Side-chain changes in a minibinder against Cu-Zn superoxide dismutase

The target was Cu-Zn superoxide dismutase, an enzyme that converts superoxide into oxygen and hydrogen peroxide. The site consisted mostly of loops, with a few helix and strand residues, and mixed glycines and prolines with polar and charged side chains.

Target sequence: MVKAVAVLRGDAKVGGTVVFEQESESAPTTITWDITGNDANAKRGFHIHTFGDNTNGCTSAGPHFNPHGKTHGAPTDEARHVGDLGNLETDGQGNAKGSVKDEHVKLIGPHSVIGRTVVIHAGTDDLGKGDNEESLKTGNAGPRPACGVIGISS

The binder had 67 residues and two helices, and its starting form could not be placed on the target with confidence.

Starting sequence: QRMSRKEVLRRYRQAEDYFDDQLAGLMAEFAAASGGEKRAVQRRIQALYRRFNRVSRRYYRLWEAAA

Co-folded model of the target and the binder:
Amino acid sequence: MVKAVAVLRGDAKVGGTVVFEQESESAPTTITWDITGNDANAKRGFHIHTFGDNTNGCTSAGPHFNPHGKTHGAPTDEARHVGDLGNLETDGQGNAKGSVKDEHVKLIGPHSVIGRTVVIHAGTDDLGKGDNEESLKTGNAGPRPACGVIGISS
Amino acid sequence: QRMSRKEVLRRYRQAEDYFDDQLAGLMAEFAAASGGEKRAVQRRIQALYRRFNRVSRRYYRLWEAAA
């Protein structure tokens, strides 16, 4: 069992926590989020980015974590980045709270996401189905108001 | 008249594409460089990140204002 946590912060009012738990390398990773400060009733892109480098805010985290050289997609697509976690839905108060089990995100093994960055985006991820080439790279999710490095937790 | 959120995201995408292209070039230079050249390229990479961080923050403010 490995547990990791990212505390999402930035210049905007958006923030919160994302908890990762994985029993073994072959087990799915349980990802649990509690994020506040978004617009009400919105969908917001939610991705793991390559670098745990926040020296230039969330932009220094780089692109989506993509160790297998795939195009951007929905979490349920065969073609997706490891970091492609789709959209979080916000409630009438601008809060996103939920959980998912993901088969691609790992805490254990050569493609562990520990030390990388979780980003919540200003826009909606089009899940690779947009009308431009950027859809297959970023999902057109836009600026990065909040992010956090994924660290080992107790 | 303020820019729409769709137009803000479109312009951000263009800025992000430009940044990605410039970074890819600098990363290739970094990999090929040795000694003092490697440090000089590293400083240019950091300057590029600082510039794009300012651009990204500006687009986020425009996006918020368009709400």

All structures and binding effects described here were computed, not measured. Each round began from the running best, and its changes were carried forward only if they improved on it.

Round 1. Y12L+Y60W, one change in each binder helix, was predicted to disfavor binding to the target. The first replaced an aromatic ring with a branched aliphatic side chain, and the second enlarged a ring. Neither design had a reliable pose, so contacts could not explain the decline. The starting design remained the running best.

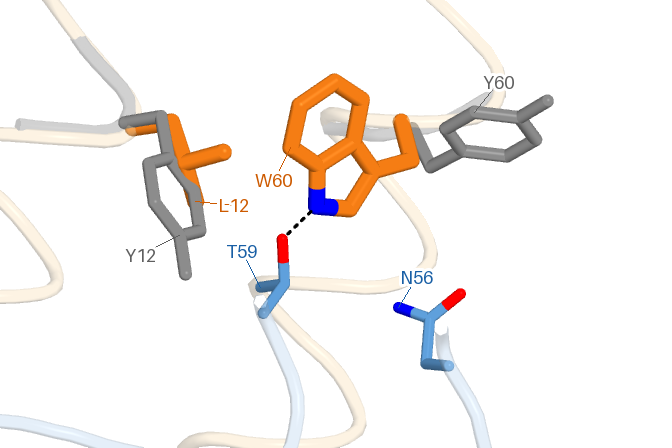
Y12L and Y60W near target N56 and T59, with the old binder laid onto the new pose, old side chains gray, new ones orange and target residues blue. Dashes in these pictures mark polar contacts in a single prediction; only those that persist from model to model count as bonds in the text.

Round 2. Following Q14K+Y49L, the binder was predicted to bind much more strongly. A well-defined pose emerged, with L49 in helix 2 resting against target N56 and S60, while K14 in helix 1 made no lasting contact. Leucine may have fitted where the longer, hydroxyl-bearing tyrosine did not, although the two changes were not tested separately. Both were carried forward.

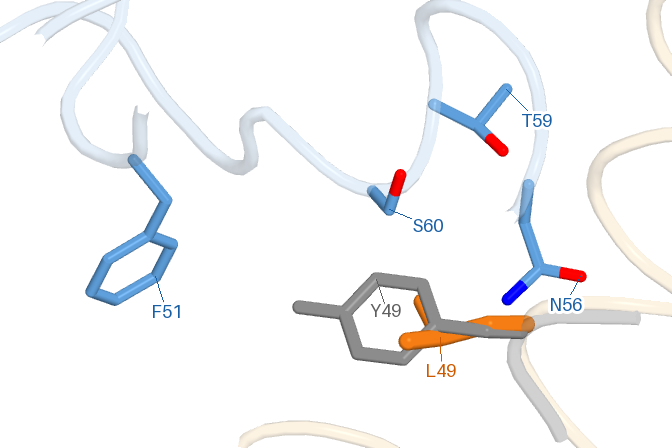
Y49L beside target F51, N56, T59 and S60.

Round 3. After R57K+W63H, the modelled binder held the target far more loosely than the running best did. In helix 2, K57 preserved the salt bridge to target D11, but H63 only grazed target D39, R44 and A122, whereas tryptophan had lain against the latter two. Binder R13 gained a contact with target N140. Losing the broad nonpolar ring was a plausible cause, though the lysine could have contributed. The pair was discarded.

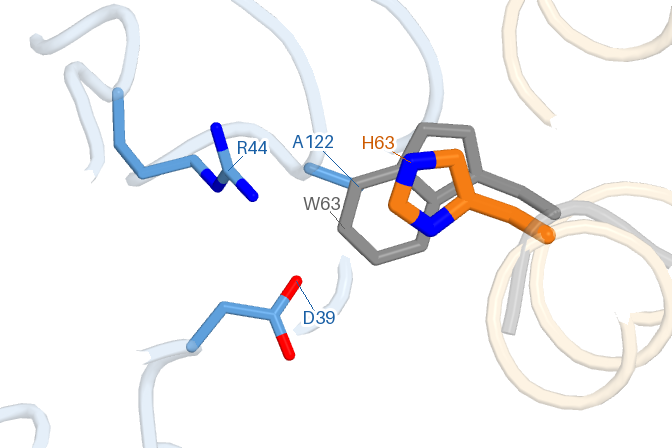
W63H with target D39, R44 and A122.

Round 4. For predicted binding, R50Q+S56V was strongly detrimental. Both helix 2 residues had made only glancing contacts, R50 with target N56, and S56 with target T59, P143 and R144. Nevertheless, the variant had no dependable pose and was dropped. Those light contacts hardly explained so large a loss, although a branched, nonpolar valine may have been poorly suited to a place beside the target backbone.

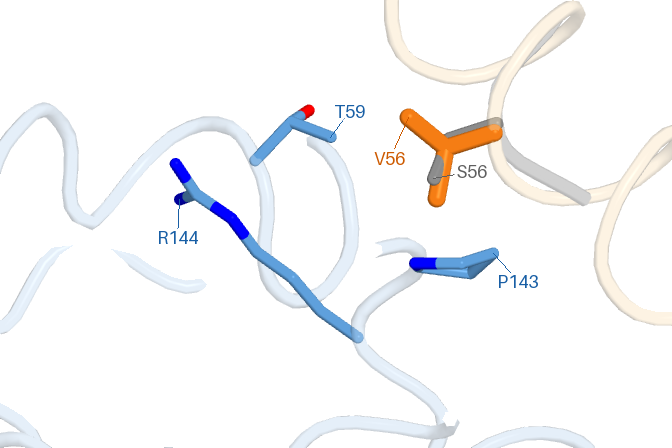
S56V with target T59, P143 and R144.

Round 5. R5W+L49Y strongly disfavored binding in the prediction. In helix 1, R5 had formed a salt bridge with target D39 while lying near the like charge of target R44, and L49 had rested on target N56 and S60. The pose became uncertain again. This agreed with tyrosine being a poor fit at binder position 49, but the bulky W5 could also have been responsible. Neither change was kept.

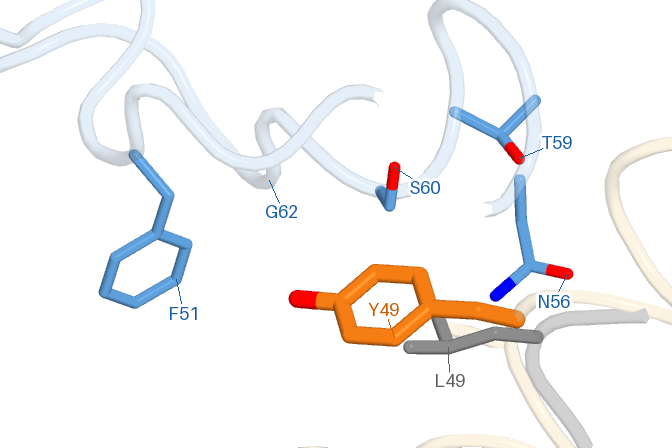
L49Y among target F51, N56, T59, S60 and G62.

Round 6. Following Y12S, the binder was expected to bind much more weakly. The tyrosine in helix 1 had lain against target G142 and P143, and with serine no reliable pose remained. Glycine and proline offer a compact surface that an aromatic ring can cover, and serine was probably too short to reach it. This single change showed the importance of binder Y12, which was retained.

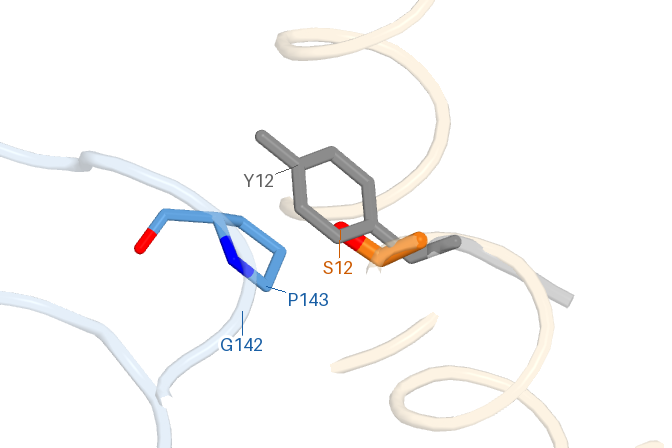
Y12S next to target G142 and P143.

Round 7. After S56D, the binder was predicted to hold the target far more tightly than the running best did. Where serine had merely brushed the surface, aspartate pressed against target T59 and P143 and hydrogen-bonded to the backbone of target R144. A carboxylate is a good acceptor for a backbone amide, which probably anchored helix 2. Binder N53 also gained a backbone hydrogen bond with target T59, while binder R57 settled against target D11 and bonded to the target R144 backbone. The change was carried forward.

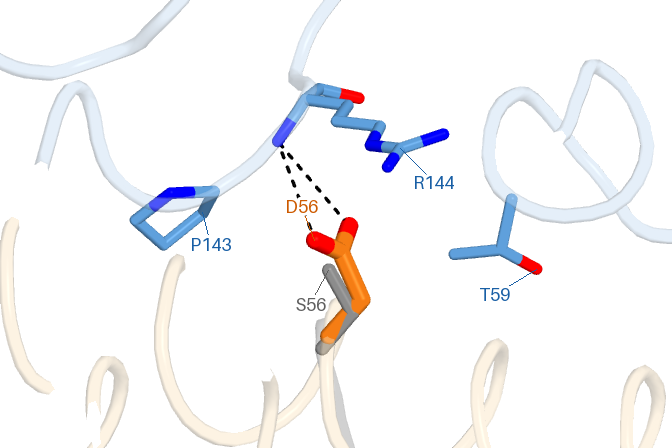
S56D with target T59, P143 and R144.

Round 8. For computed binding, R5N+R57W was highly detrimental. N5 lost the salt bridge to target D39. W57 lay against target G10 and D11, but reproduced neither arginine's salt bridge to D11 nor its hydrogen bond to the target R144 backbone. Binder Y60 traded target A12 for D11, which also paired with binder R61 and lay near the like charge of binder E64. These rearrangements apparently did not replace what the two arginines had supplied, and the variant was rejected.

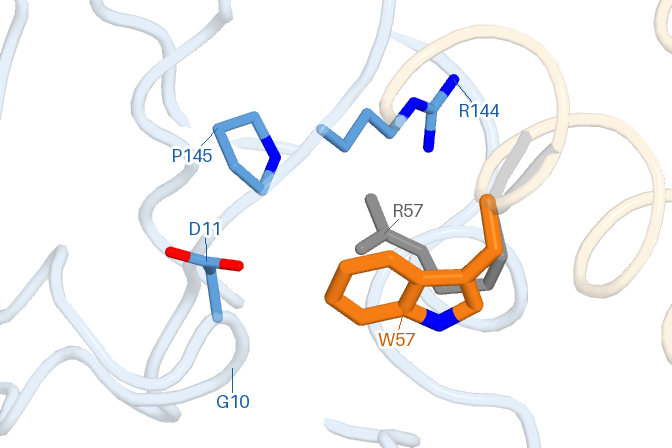
R57W near target G10, D11, R144 and P145.

Round 9. D56Y+Y59W, within helix 2, was predicted to disfavor binding heavily. D56 had fitted against target T59 and P143 and bonded to the target R144 backbone, whereas Y59 had only skimmed target P143. The variant could not be placed with confidence and was set aside. Crowding a large ring into the aspartate's position seemed the likelier cause, although W59 was not tested alone.

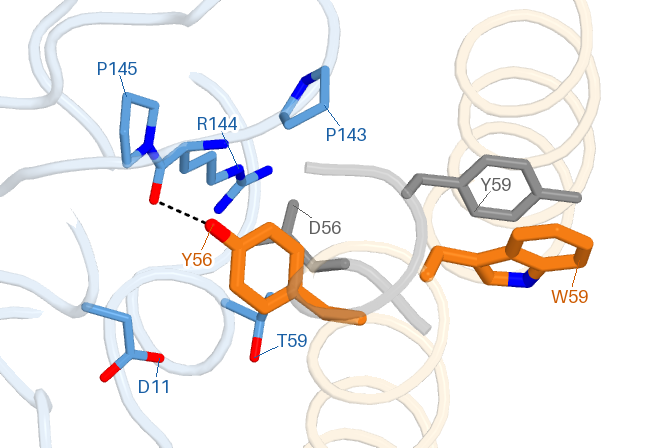
D56Y and Y59W with target D11, T59, P143, R144 and P145.

Round 10. Following W63E, the modelled binder bound more weakly. Near the end of helix 2, tryptophan had covered target R44 and A122. Glutamate kept only the A122 contact and formed no salt bridge with R44, despite their opposite charges. The patch therefore seemed to reward nonpolar surface more than a complementary charge, and W63 stayed.

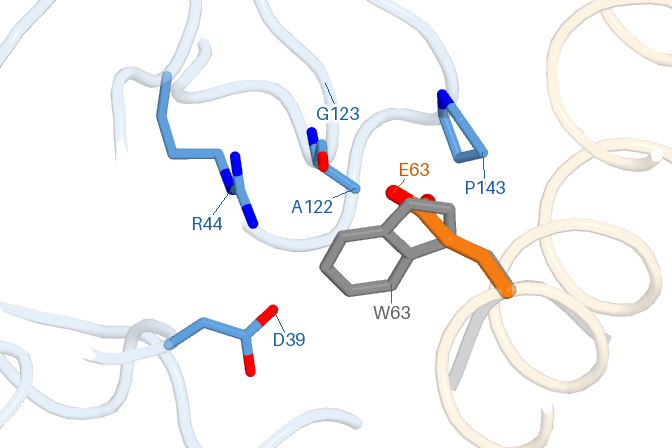
W63E among target D39, R44, A122, G123 and P143.

Round 11. After R13L+Y60M, the binder was expected to hold the target more loosely than the running best did. In helix 1, R13 had contacted target N132 and E134, while L13 met target N140 instead. M60 retained tyrosine's contacts with target A122, P143 and P145 but lost target A12. Binder R57 lost its packing on target D11 and its backbone bond, and binder W63 left target R44. A rigid ring at position 60 may have helped seat these neighbors, but the changes were not separated. Neither was kept.

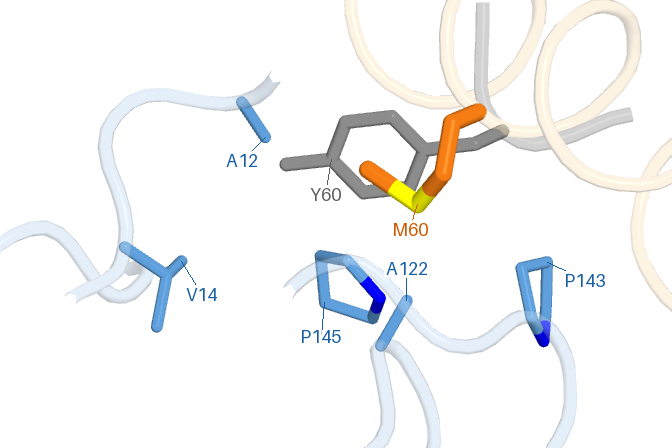
Y60M with target A12, V14, A122, P143 and P145.

Round 12. For predicted binding, R13A+L49F was beneficial. F49 kept leucine's contacts with target N56 and S60 and its backbone hydrogen bond with target T59, and now packed against T59 as well. A13 still touched target E134, though no longer N132. Binder K14 gained packing and a salt bridge with target E134, and binder D17 settled against target K137. Either fuller coverage by a ring without a hydroxyl or the room freed by alanine could have helped. Both changes were carried forward.

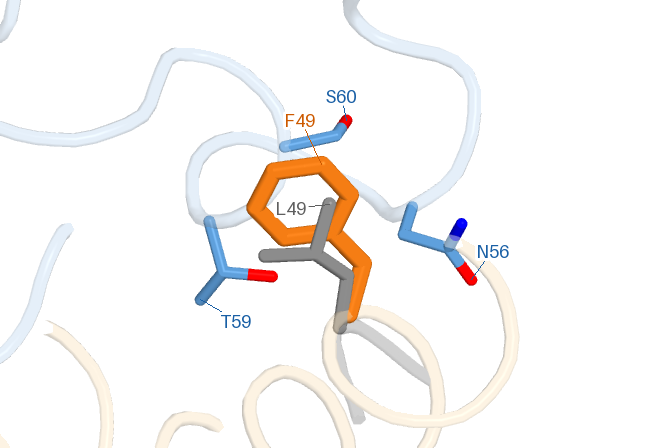
L49F beside target N56, T59 and S60.

Round 13. K14R+W63L had a roughly neutral influence on computed binding. R14 lost the salt bridge to target E134 and scarcely reached that residue, while L63 contacted target A122 but not R44. Binder R10 gained a salt bridge with target D131 as binder R5 lost its own with target D39. Set beside round 10, this suggested that nonpolar character at position 63 mattered more than reaching R44, though compensation was possible. The running best was unchanged.

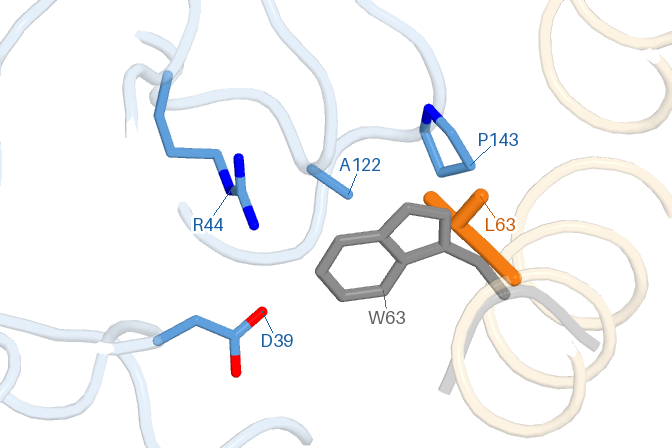
W63L near target D39, R44, A122 and P143.

Round 14. Following N53Y, the binder was predicted to bind about as strongly as before. This helix 2 position kept its contact with target N56 and its backbone hydrogen bond with target T59, and the ring also reached target G57. A bond made through the main chain can survive a change of side chain, which may explain the tolerance. The added contact brought no clear advantage, so N53 remained.

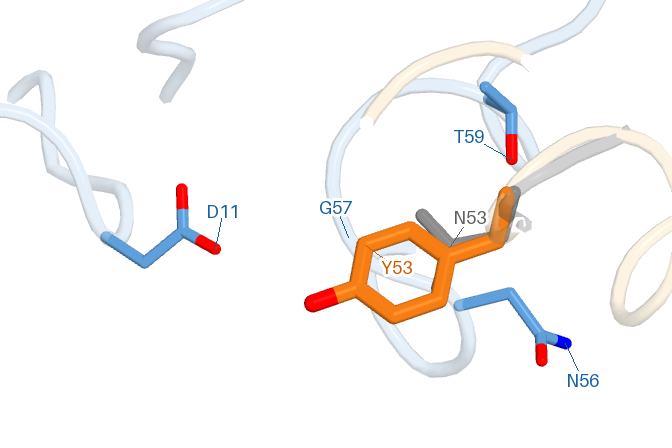
N53Y with target D11, N56, G57 and T59.

Round 15. After Y12L+Y60M, the modelled binder held the target much more loosely than the running best did. L12 lost touch with target G142 and P143, and M60 kept target P143 and P145 but gave up target A12 and A122. The pose shifted, bringing binder D20 to target G62 and R144 and binder L23 to target S60, while binder R5 and A13 lost their partners. The two tyrosines, which both met P143, probably helped set the binder's orientation. The pair of changes was discarded.

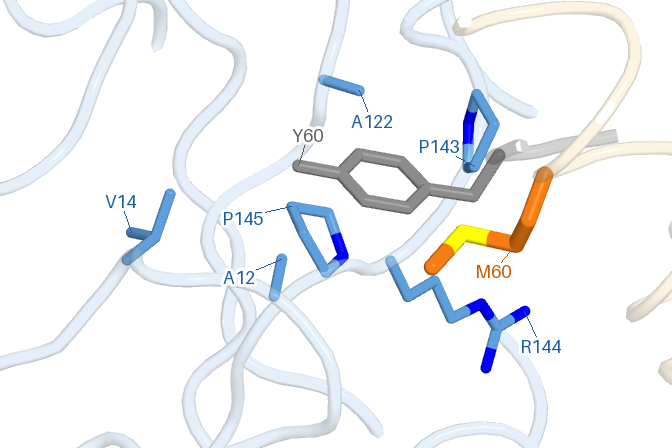
Y60M among target A12, V14, A122, P143, R144 and P145.

Round 16. For expected binding, D17V+M27L was about neutral. In helix 1, D17 had formed a salt bridge with target K137 but lay close to the negative target E134. Valine packed against both, so the lost attraction may have been balanced by relief of the repulsion. L27 contacted target F51 as methionine had. New contacts from binder R10 to target D131 and binder A13 to target N140 brought no net gain, and the changes were not adopted.

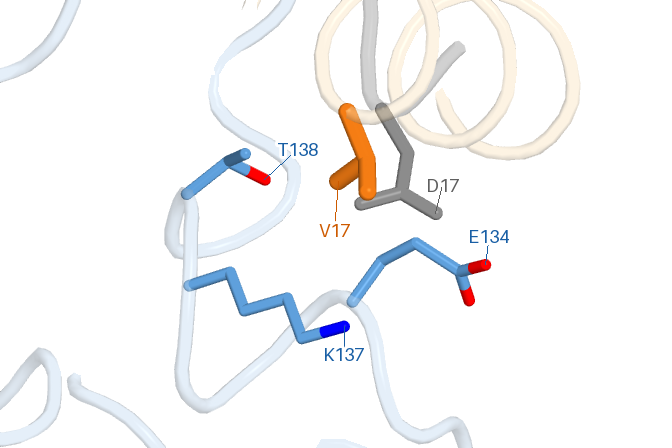
D17V beside target E134, K137 and T138.

Round 17. R5N+Y12V, within helix 1, was predicted to disfavor binding. N5 again lost the salt bridge to target D39. V12 still touched target G142 and P143, but binder F49 no longer packed against target T59. Valine may have been only a partial substitute for the ring, although its effect could not be separated from that of R5N. Neither change was kept.

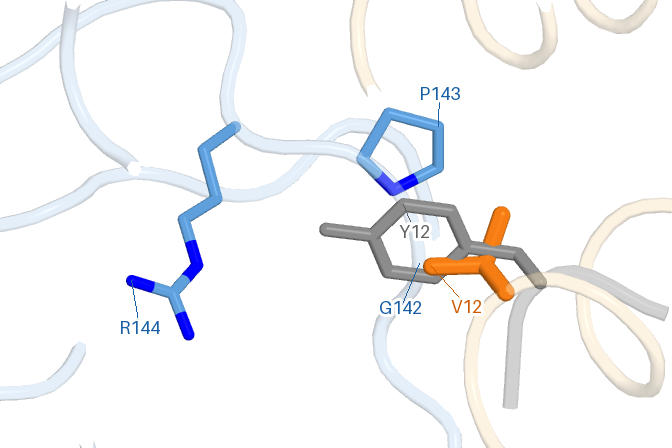
Y12V with target G142, P143 and R144.

The best design overall was that of round 12, which differed from the start by R13A+Q14K+Y49F+S56D. It had a confidently modelled interface and was predicted to bind far better than the starting design.

Final sequence: QRMSRKEVLRRYAKAEDYFDDQLAGLMAEFAAASGGEKRAVQRRIQALFRRFNRVDRRYYRLWEAAA

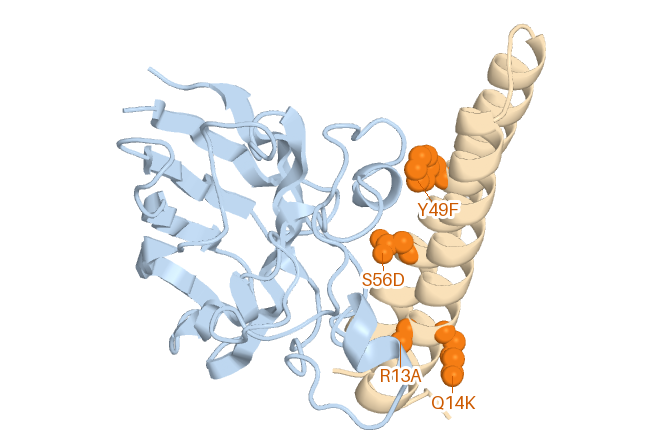
The whole final complex, with the target pale blue, the binder pale orange and the side chains that differ from the start shown as orange spheres.

The predictions favored a binder that covered the target's loops with aromatic rings and hydrogen-bonded to their exposed backbone. Single changes gave the clearest support to binder D56 at the target R144 backbone, binder Y12 over target G142 and P143, and binder W63 over target A122, where leucine also appeared tolerable. Paired changes suggested phenylalanine or leucine at binder position 49 against target N56 and S60, arginine at 57 opposite target D11, and tyrosine at 60 across target A12, A122, P143 and P145. Binder E16 and F52 also met target R144 but were never varied, while binder positions 14, 17, 27 and 53 allowed some substitution.

The predictions argued against serine at binder position 12 and glutamate at 63. With less certainty, because the changes came in pairs, they also disfavored aliphatic residues at 12, tyrosine at 49, valine or tyrosine at 56, histidine at 63, and replacement of binder R5, R57 or Y60.